# Mutations in a nanobody designed against a Lentilactobacillus Cof-like hydrolase

The starting design was a 121-residue nanobody (VHH) that sat side-on against its target, a Cof-like hydrolase from Lentilactobacillus. CDR2 and the framework following it ran along a short target strand and leaned on the neighbouring helices, while CDR3 reached the edge of the site. Nothing was tested in the laboratory, so all structures and effects on binding are model predictions.

Target sequence: MPDKLAVFDLDGTLCDAGTLAVSAATIAALDHLKATGVLPVVASGRSYYEVKDLLELLDLHTFILANGCYIVYHDQVIQNYQFPTAAIEDVLAVATAHHDAVGFFNQRGFAISEMTPLTRQHVARMRVTNVPIDRYYYRHAPVNFLNLYMTGEKDAAYQARFKDQLSILRYAPDAVDVMPTTVSKASGILKIKARLHQPSAPVYVFGDQNNDLSMFDLADYGIAMRQSSAPLKQKAAYVATSAHGVLEGLKHYQLIK

Starting nanobody: QVQLVESGGGLVQAGGSLRLSCAASGYTFSTYAMGWFRQAPGKEREGVAAMSKDGIVSLYADSVKGRFTISRDKGKNTVYLQMDSLKPEDTATYYCAAFRDLRYMDNPDHWGQGTQVTVSS

The two are predicted to dock like this:
């Protein structure tokens, strides 16, 4: 029975940002946590199809994916949010009025509503070479969350239109994630804690960006990577100073030797 | 018959770079994860870098992460190791290996003959 929870962001924390490059020491550290009563958990905006092989390599069986839309606890799916068709069509109507493309994402794949100059730039930056185009993807496949492909000056309009219904979380100069306001990495941690036999177990959180702020507010101990944003460092209980901030933070709290 | 042939080794000064290549034949390139191992005289062979069969996930030894980059070219059935910021401690025979997936890198199915890398101080 785990008596502690350690939650790790992927990009820029457990692995390199933009690639899934990990070190052998990271695997050894995770194995030590599992052997000593600490439940290691990944919390990421990525979908399952992007990270399946990484999760298998790390031997992780509890994870929060798609910013909380998809949650697995000991190999059992405990959350699989289904974006309602009406809500998707509302987003599409606003996006059409703004000439913004929409992405539809699930745990097996995605499609975009159209290829625009901005989406072409975005997918090239993200090194995505095979981009399905299907404006009606949501009519024949489940959708966990959406993307909007737009620059930041449009954020306020979408935030106002979908206030109290949808969260808009910017992850790139030209793209945001869109999910229900009730779903986050932090709400995912709470769902996992509710399944523990020891719900008062301390929570250690590792992250590097503003999209980790809600997890840090929840955590007993927040560990920020050395390249983290200033707001995240201000919330951290510990700020790493080395390139291997996960190992540094784990050693600092005596979770590994 | 799977055959792995390394090339690109040699003598380089500390701080320099080398690119190793491993040409694979006798199998469909996408059916194996690929990796690089090295062995210095008097030392145990150690894993250096490995990459999943689809090229999406990579794994590095701590001593080389940030300096070495593994990649693969499906069109040429070749896996590469770009070695930058080389140190004398990187001097070793480098071996290419193929294995079922990244979880089995401790017991590769096939090995190359090796190529020597020598880094002078």
């Amino acid at each position: 029975m785990p008596d502690k929870l350690a939650v790790f962001d992927l990009d820029g924390t457990l692995c390199d940002a933009g690639t899934l490059a990990v070190s052998a020491a990271t695997i050894a550290a995770l194995d030590h946590l599992k052997a000593t009563g600490v439940l290691p958990v990944v919390a990421s905006g990525r979908s399952y199809y992007e990270v399946k092989d990484l999760l298998e390599l790390l031997d992780l069986h509890t994870f929060i994916l798609a910013n909380g839309c998809y949650i697995v606890y000991h190999d059992q799916v405990i959350q699989n949010y289904q974006f309602p068709t009406a809500a998707i069509e509302d987003v599409l109507a606003v996006a059409t009025a703004h000439h913004d493309a929409v992405g539809f994402f699930n745990q097996r794949g995605f499609a975009i509503s159209e290829m625009t100059p901005l989406t072409r730039q975005h997918v090239a930056r993200m090194r995505v070479t095979n981009v399905p185009i299907d404006r009606y993807y949501y009519r024949h496949a489940p959708v966990n969350f959406l993307n909007l492909y737009m620059t930041g000056e449009k954020d306020a309009a979408y935030q106002a239109r979908f206030k109290d219904q949808l969260s808009i979380l910017r992850y790139a100069p030209d793209a945001v994630d869109v999910m229900p306001t009730t779903v986050s990495k932090a709400s995912g941690i709470l769902k996992i804690k509710a399944r523990l036999h020891q719900p008062s177990a301390p929570v250690y959180v590792f992250g590097d960006q503003n999209n980790d702020l809600s997890m840090f507010d929840l955590a007993d101990y927040g560990i920020a990577m050395r390249q983290s944003s200033a707001p995240l460092k201000q919330k951290a209980a510990y700020v790493a100073t080395s390139a291997h901030g996960v190992l540094e933070g784990l050693k600092h709290y005596q979770l590994i030797k | 018959q799977v055959q792995l042939v390394e090339s690109g080794g040699g003598l380089v000064q500390a701080g320099g770079s080398l690119r190793l290549s491993c040409a694979a034949s006798g199998y469909t390139f996408s059916t194996y994860a690929m990796g690089w191992f090295r062995q210095a005289p008097g030392k145990e062979r150690e894993g250096v870098a490995a990459m999943s069969k689809d090229g999406i996930v990579s794994l590095y030894a701590d001593s080389v992460k940030g300096r070495f980059t593994i990649s693969r070219d499906k069109g040429k059935n070749t896996v590469y190791l770009q070695m930058d910021s080389l140190k004398p401690e990187d001097t070793a025979t480098y071996y290419c290996a193929a294995f079922r997936d990244l979880r089995y890198m401790d017991n590769p199915d096939h090995w190359g003959q090796g190529t020597q890398v020598t880094v002078s101080s």

Residues are numbered sequentially along each chain, not by an antibody scheme.

The two chains paired much like strands in a sheet, with backbone hydrogen bonds from binder Ser58 to target Leu20 and Val22, and from binder Tyr60 to target Val22 and Ala24. Alongside them, binder Val57 rested against target Leu20, Asp53 and Leu54, and binder Leu59 lay among target Val22, Ser23, Ala24, Ile27 and Leu57. In the binder's framework, Asp62 hydrogen-bonded to target Ser23, and Lys65 formed a salt bridge with target Asp16. From CDR3, Leu102 touched target Leu57 and Arg103 touched target Glu56.

Each variant was made from, and compared with, the best design so far, called the incumbent. All mutations were in the binder.

## 1. Tyrosine 104 to alanine

Mutating tyrosine 104 to alanine in CDR3 was predicted to improve binding greatly. Neither residue kept a steady contact with the target, so the contacts do not explain the gain. Removing the bulky ring may have let the loop or its neighbours settle more favorably. The variant became the incumbent.

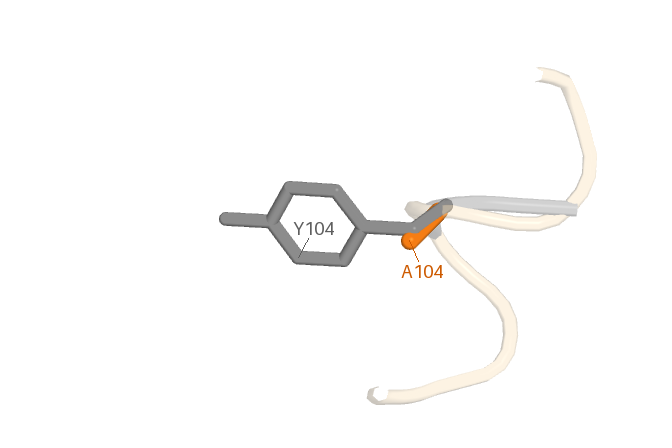
Tyrosine 104 to alanine, with the old side chain in gray and the new in orange; target residues, blue in close-ups, are too distant to appear here. Throughout, dashed lines are the polar contacts of just the one model drawn; the text counts only contacts that most of the models share.

## 2. Serine 52 to asparagine

The predicted effect of serine 52 to asparagine, in CDR2, was positive. Ser52 had made no lasting contact, whereas Asn52 hydrogen-bonded to target Asp53. The longer amide side chain probably brought a donor within reach of that carboxylate. Elsewhere, binder Arg103 gained a salt bridge with target Asp31, although it also came near the positive charge of target Lys34. Asn52 was carried forward with Ala104.

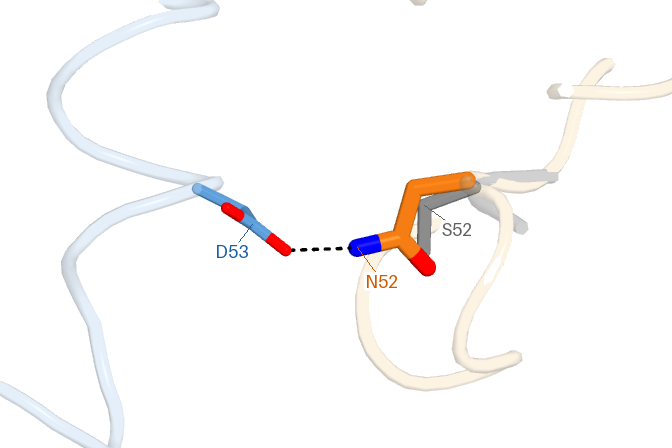
Serine 52 to asparagine, shown with target Asp53.

## 3. Aspartate 106 to glutamate

Changing aspartate 106 to glutamate in CDR3 left predicted binding about the same. The mutation kept the negative charge and lengthened the side chain by a methylene group, and neither form engaged the target consistently. The incumbent retained Asp106.

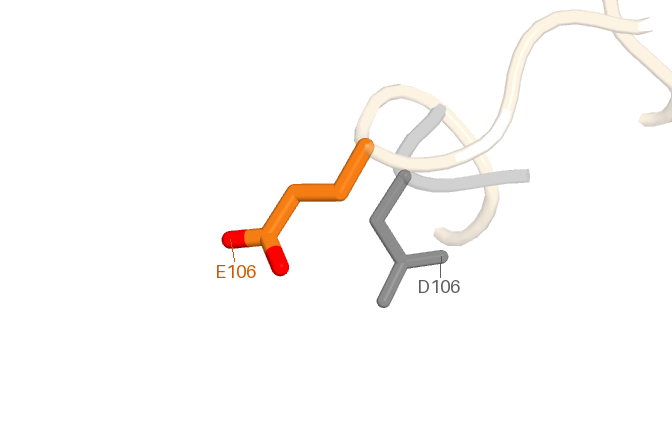
Aspartate 106 to glutamate, with no target residue near enough to be drawn.

## 4. Aspartate 54 to glutamine and arginine 103 to leucine

Together, aspartate 54 to glutamine in CDR2 and arginine 103 to leucine in CDR3 were predicted to impair binding severely. The nanobody could no longer be placed reliably on the target, so its new contacts are unknown.

In the incumbent, binder Asp54 sat near target Asp53, a possible repulsion that a neutral amide should relieve. Binder Arg103, however, formed the salt bridge with target Asp31, lay against target Leu57 and hydrogen-bonded to its backbone. Leucine can supply neither polar interaction. That loss is a plausible cause, but the mutations were not tested separately. Both were discarded.

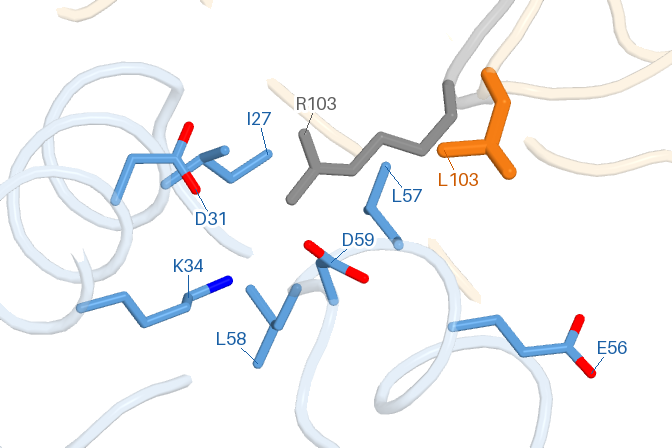
Arginine 103 to leucine, with target residues including Asp31, Lys34, Glu56 and Leu57.

## 5. Isoleucine 56 to methionine and serine 58 to isoleucine

The predicted effect of isoleucine 56 to methionine with serine 58 to isoleucine, both in CDR2, was roughly neutral. Ile56 had only grazed target Leu20 and Glu50, while Met56 made a backbone hydrogen bond with Leu20. Ile58 preserved the backbone pairing with target Leu20 and Val22 and added contact with target Ala21.

Other contacts shifted as well. Binder Asp62 exchanged its hydrogen bond to target Ser23 for one to the backbone of target Ala24, which binder Leu59 no longer touched. Binder Arg103 met target Glu56 but lost its salt bridge with Asp31. Gains and losses may have cancelled, and the incumbent stayed.

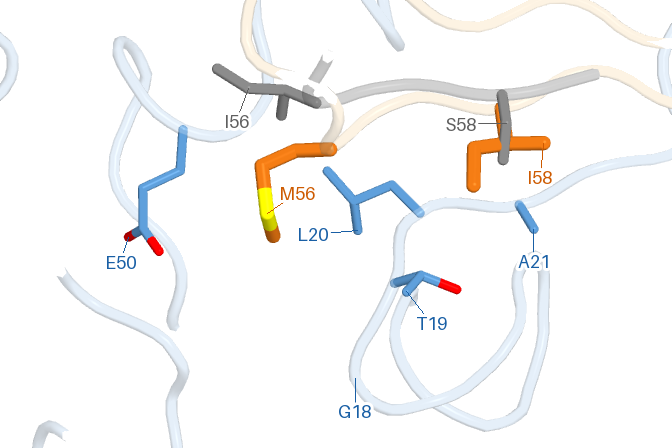
Isoleucine 56 to methionine and serine 58 to isoleucine, beside target Gly18 through Ala21 and Glu50.

## 6. Valine 57 to glycine and arginine 103 to tyrosine

Combining valine 57 to glycine in CDR2 with arginine 103 to tyrosine in CDR3 was predicted to weaken binding sharply. No dependable arrangement of the complex emerged. Glycine removed the side chain that had fitted against target Leu20, Asp53 and Leu54, and it may also have loosened the pairing strand. Tyrosine lacked the positive charge that had matched target Asp31. Either change could have been responsible, and neither was kept.

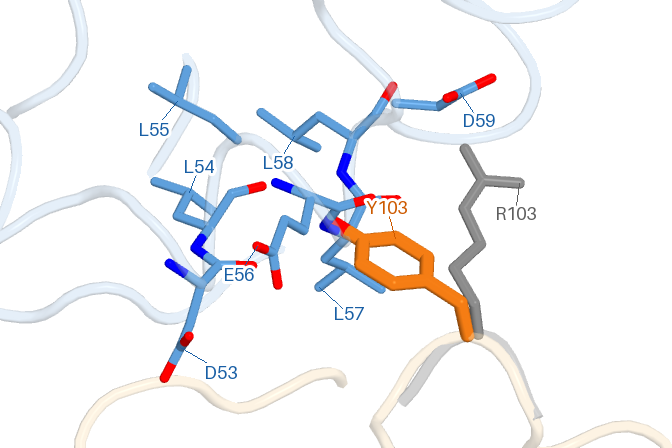
Arginine 103 to tyrosine, with the variant laid onto the incumbent's pose beside target Asp53 through Asp59.

## 7. Valine 57 to threonine and serine 58 to lysine

Valine 57 to threonine with serine 58 to lysine had a strongly negative predicted effect. The binding geometry became uncertain. Threonine resembles valine in shape but replaces a methyl group with a hydroxyl, which may be costly to bury against target Leu20 and Leu54. Lysine could in principle keep the backbone hydrogen bonds of binder Ser58, but it placed a long, charged side chain on the pairing strand. The two contributions could not be separated, and the variant was set aside.

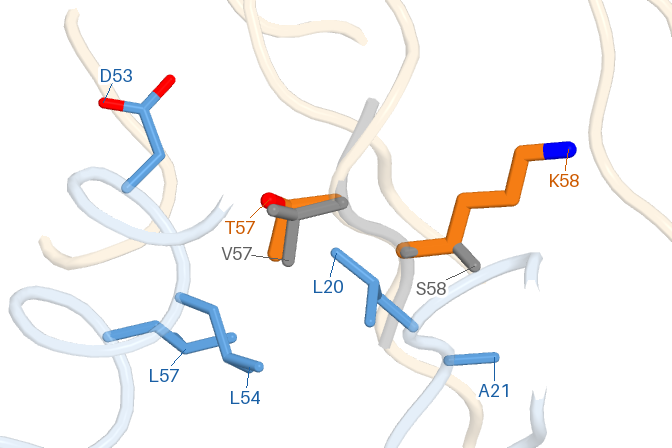
Valine 57 to threonine and serine 58 to lysine, with target Leu20, Ala21, Asp53, Leu54 and Leu57.

## 8. Valine 57 to tyrosine and serine 58 to phenylalanine

At the same positions, valine 57 to tyrosine and serine 58 to phenylalanine were predicted to impair binding greatly. The model found no trustworthy placement for this variant. In the incumbent, these small residues lay where the two backbones came close enough to hydrogen-bond. Adjacent aromatic rings may have crowded that approach, although neither was tested alone. Val57 and Ser58 remained.

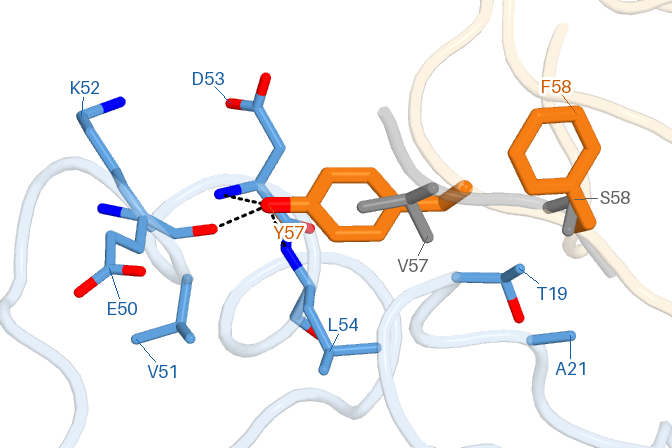
Valine 57 to tyrosine and serine 58 to phenylalanine, with target Thr19, Ala21 and Glu50 through Leu54.

## 9. Asparagine 52 to lysine and leucine 59 to methionine

The CDR2 mutations asparagine 52 to lysine and leucine 59 to methionine were predicted to weaken binding by a large margin. The modelled complex was too uncertain for contacts to be assigned. Lysine might seem a natural partner for target Asp53, but its length may not suit the spacing that asparagine bridged. Methionine, unbranched and flexible, may have fitted less well than leucine among target Val22, Ile27 and Leu57. Both explanations remain inferences, and the incumbent was unchanged.

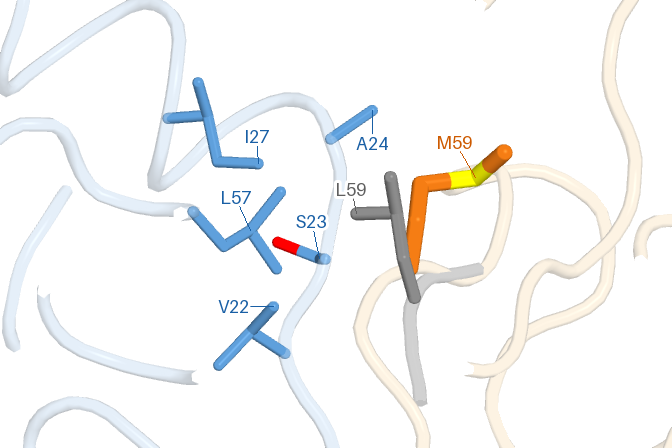
Leucine 59 to methionine, superimposed on the incumbent's pose with target Val22, Ser23, Ala24, Ile27 and Leu57.

## 10. Asparagine 52 to arginine and leucine 59 to valine

For asparagine 52 to arginine with leucine 59 to valine, the predicted effect was large and negative. The nanobody again lacked a reliable position on the target. Arginine, like lysine, replaced the compact hydrogen-bonding partner of target Asp53 with a long cation. Valine may have been too short to reach across the patch around target Ile27. Because both positions changed together, the loss could not be assigned to either, and neither mutation was retained.

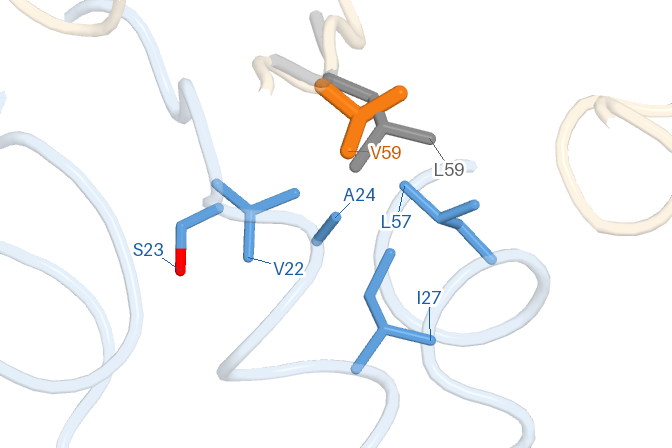
Leucine 59 to valine, shown with target Val22, Ser23, Ala24, Ile27 and Leu57.

## 11. Leucine 102 to lysine

On its own, leucine 102 to lysine in CDR3 was predicted to impair binding severely. Leu102 had rested against target Leu57, which Lys102 only brushed. The disturbance extended to CDR2, where binder Val57 lost its contact with target Leu20 and binder Ser58 lost its backbone hydrogen bond to the same residue. A new salt bridge from binder Arg103 to target Asp59 did not compensate. A charged side chain appeared poorly suited to this hydrophobic spot, and the variant was dropped.

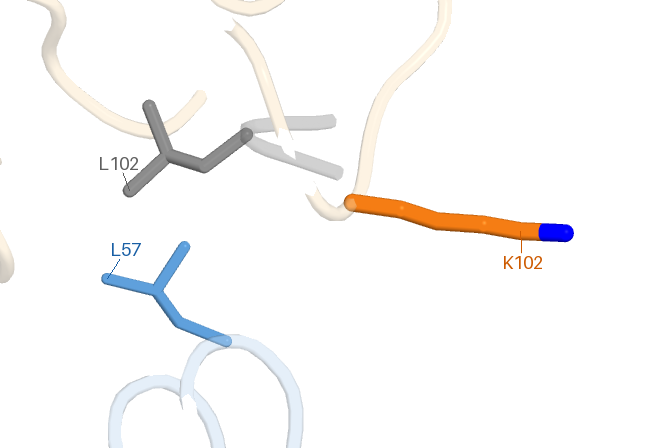
Leucine 102 to lysine, beside target Leu57.

## 12. Phenylalanine 99 to isoleucine and leucine 102 to methionine

Phenylalanine 99 to isoleucine with leucine 102 to methionine, both in CDR3, was predicted to strengthen binding. Met102 maintained the hydrophobic contact with target Leu57, while position 99 had no persistent target contact before or after. The contacts therefore offer no clear explanation. Methionine may have fitted the surface better, or isoleucine may have altered how the loop sat. Both mutations passed into the new incumbent.

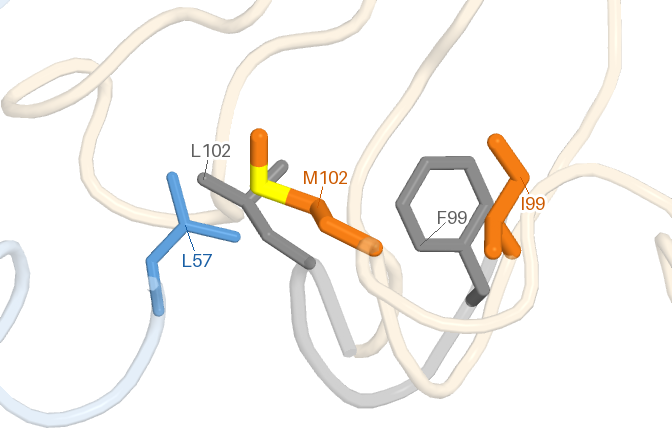
Phenylalanine 99 to isoleucine and leucine 102 to methionine, shown with target Leu57.

## 13. Leucine 59 to tyrosine

Mutating leucine 59 to tyrosine in CDR2 had a strongly negative predicted effect. Leu59 had nestled against target Val22, Ser23, Ala24 and Ile27, and with tyrosine the complex could not be modelled with confidence. The larger, rigid ring with its polar tip probably did not fit a space so close to the paired backbones. The incumbent kept Leu59.

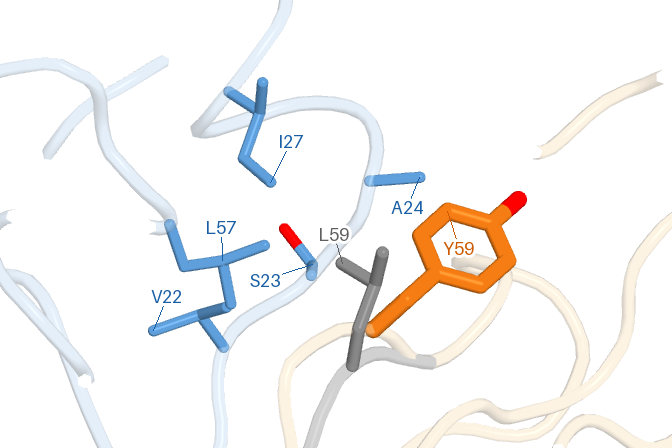
Leucine 59 to tyrosine, overlaid on the incumbent's pose with target Val22, Ser23, Ala24, Ile27 and Leu57.

## 14. Serine 58 to proline

Serine 58 to proline in CDR2 was predicted to weaken binding drastically. No credible binding arrangement remained. Ser58 had paired through its backbone with target Leu20 and Val22. Proline has no backbone amide hydrogen to donate, and its ring restricts the shape of the chain, so it most likely broke that pairing. The mutation was not kept.

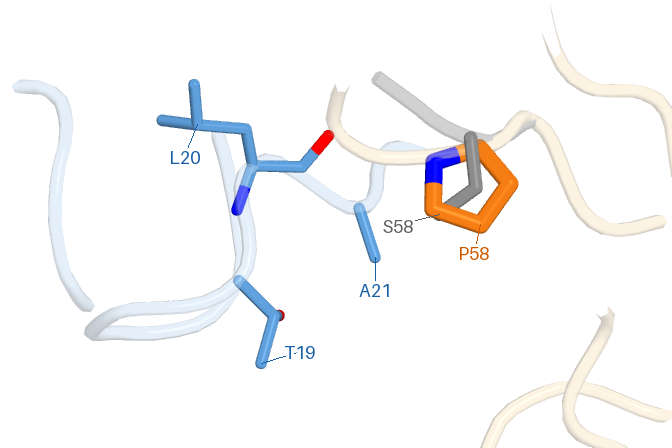
Serine 58 to proline, laid onto the incumbent's pose next to target Thr19, Leu20 and Ala21.

## The final design and what the predictions favor

The best design overall was variant 12, which was predicted to bind far better than the start and had a confidently modelled interface. It carried serine 52 to asparagine, phenylalanine 99 to isoleucine, leucine 102 to methionine and tyrosine 104 to alanine.

Final nanobody: QVQLVESGGGLVQAGGSLRLSCAASGYTFSTYAMGWFRQAPGKEREGVAAMNKDGIVSLYADSVKGRFTISRDKGKNTVYLQMDSLKPEDTATYYCAAIRDMRAMDNPDHWGQGTQVTVSS

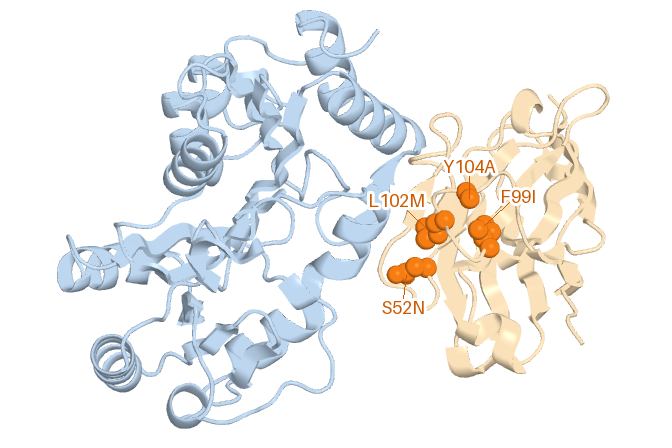
The whole final complex, with the target in pale blue, the binder in pale orange and the side chains that differ from the start as orange spheres.

The predictions favor a binder that pairs its backbone, at positions 58 and 60, with the target stretch from Leu20 to Ala24. Branched hydrophobic side chains appear to support that pairing, with binder Val57 against target Leu20 and Leu54, and binder Leu59 against target Val22 and Ile27. Every variant that altered either was predicted to bind far worse, although only leucine 59 to tyrosine was tested alone.

Around this core, the favored binder has a compact hydrogen-bond donor at 52 for target Asp53, a hydrophobic side chain at 102 for target Leu57, and alanine in preference to tyrosine at 104. It also keeps Arg103 facing target Asp31, Asp62 facing target Ser23 and Lys65 facing target Asp16, though no variant isolated their contributions.

The predictions argue most directly against proline at binder position 58, tyrosine at 59 and lysine at 102. With less certainty, because these came in pairs, they also disfavor long cations at 52, glycine, polar or aromatic residues at 57, and replacing the arginine at 103.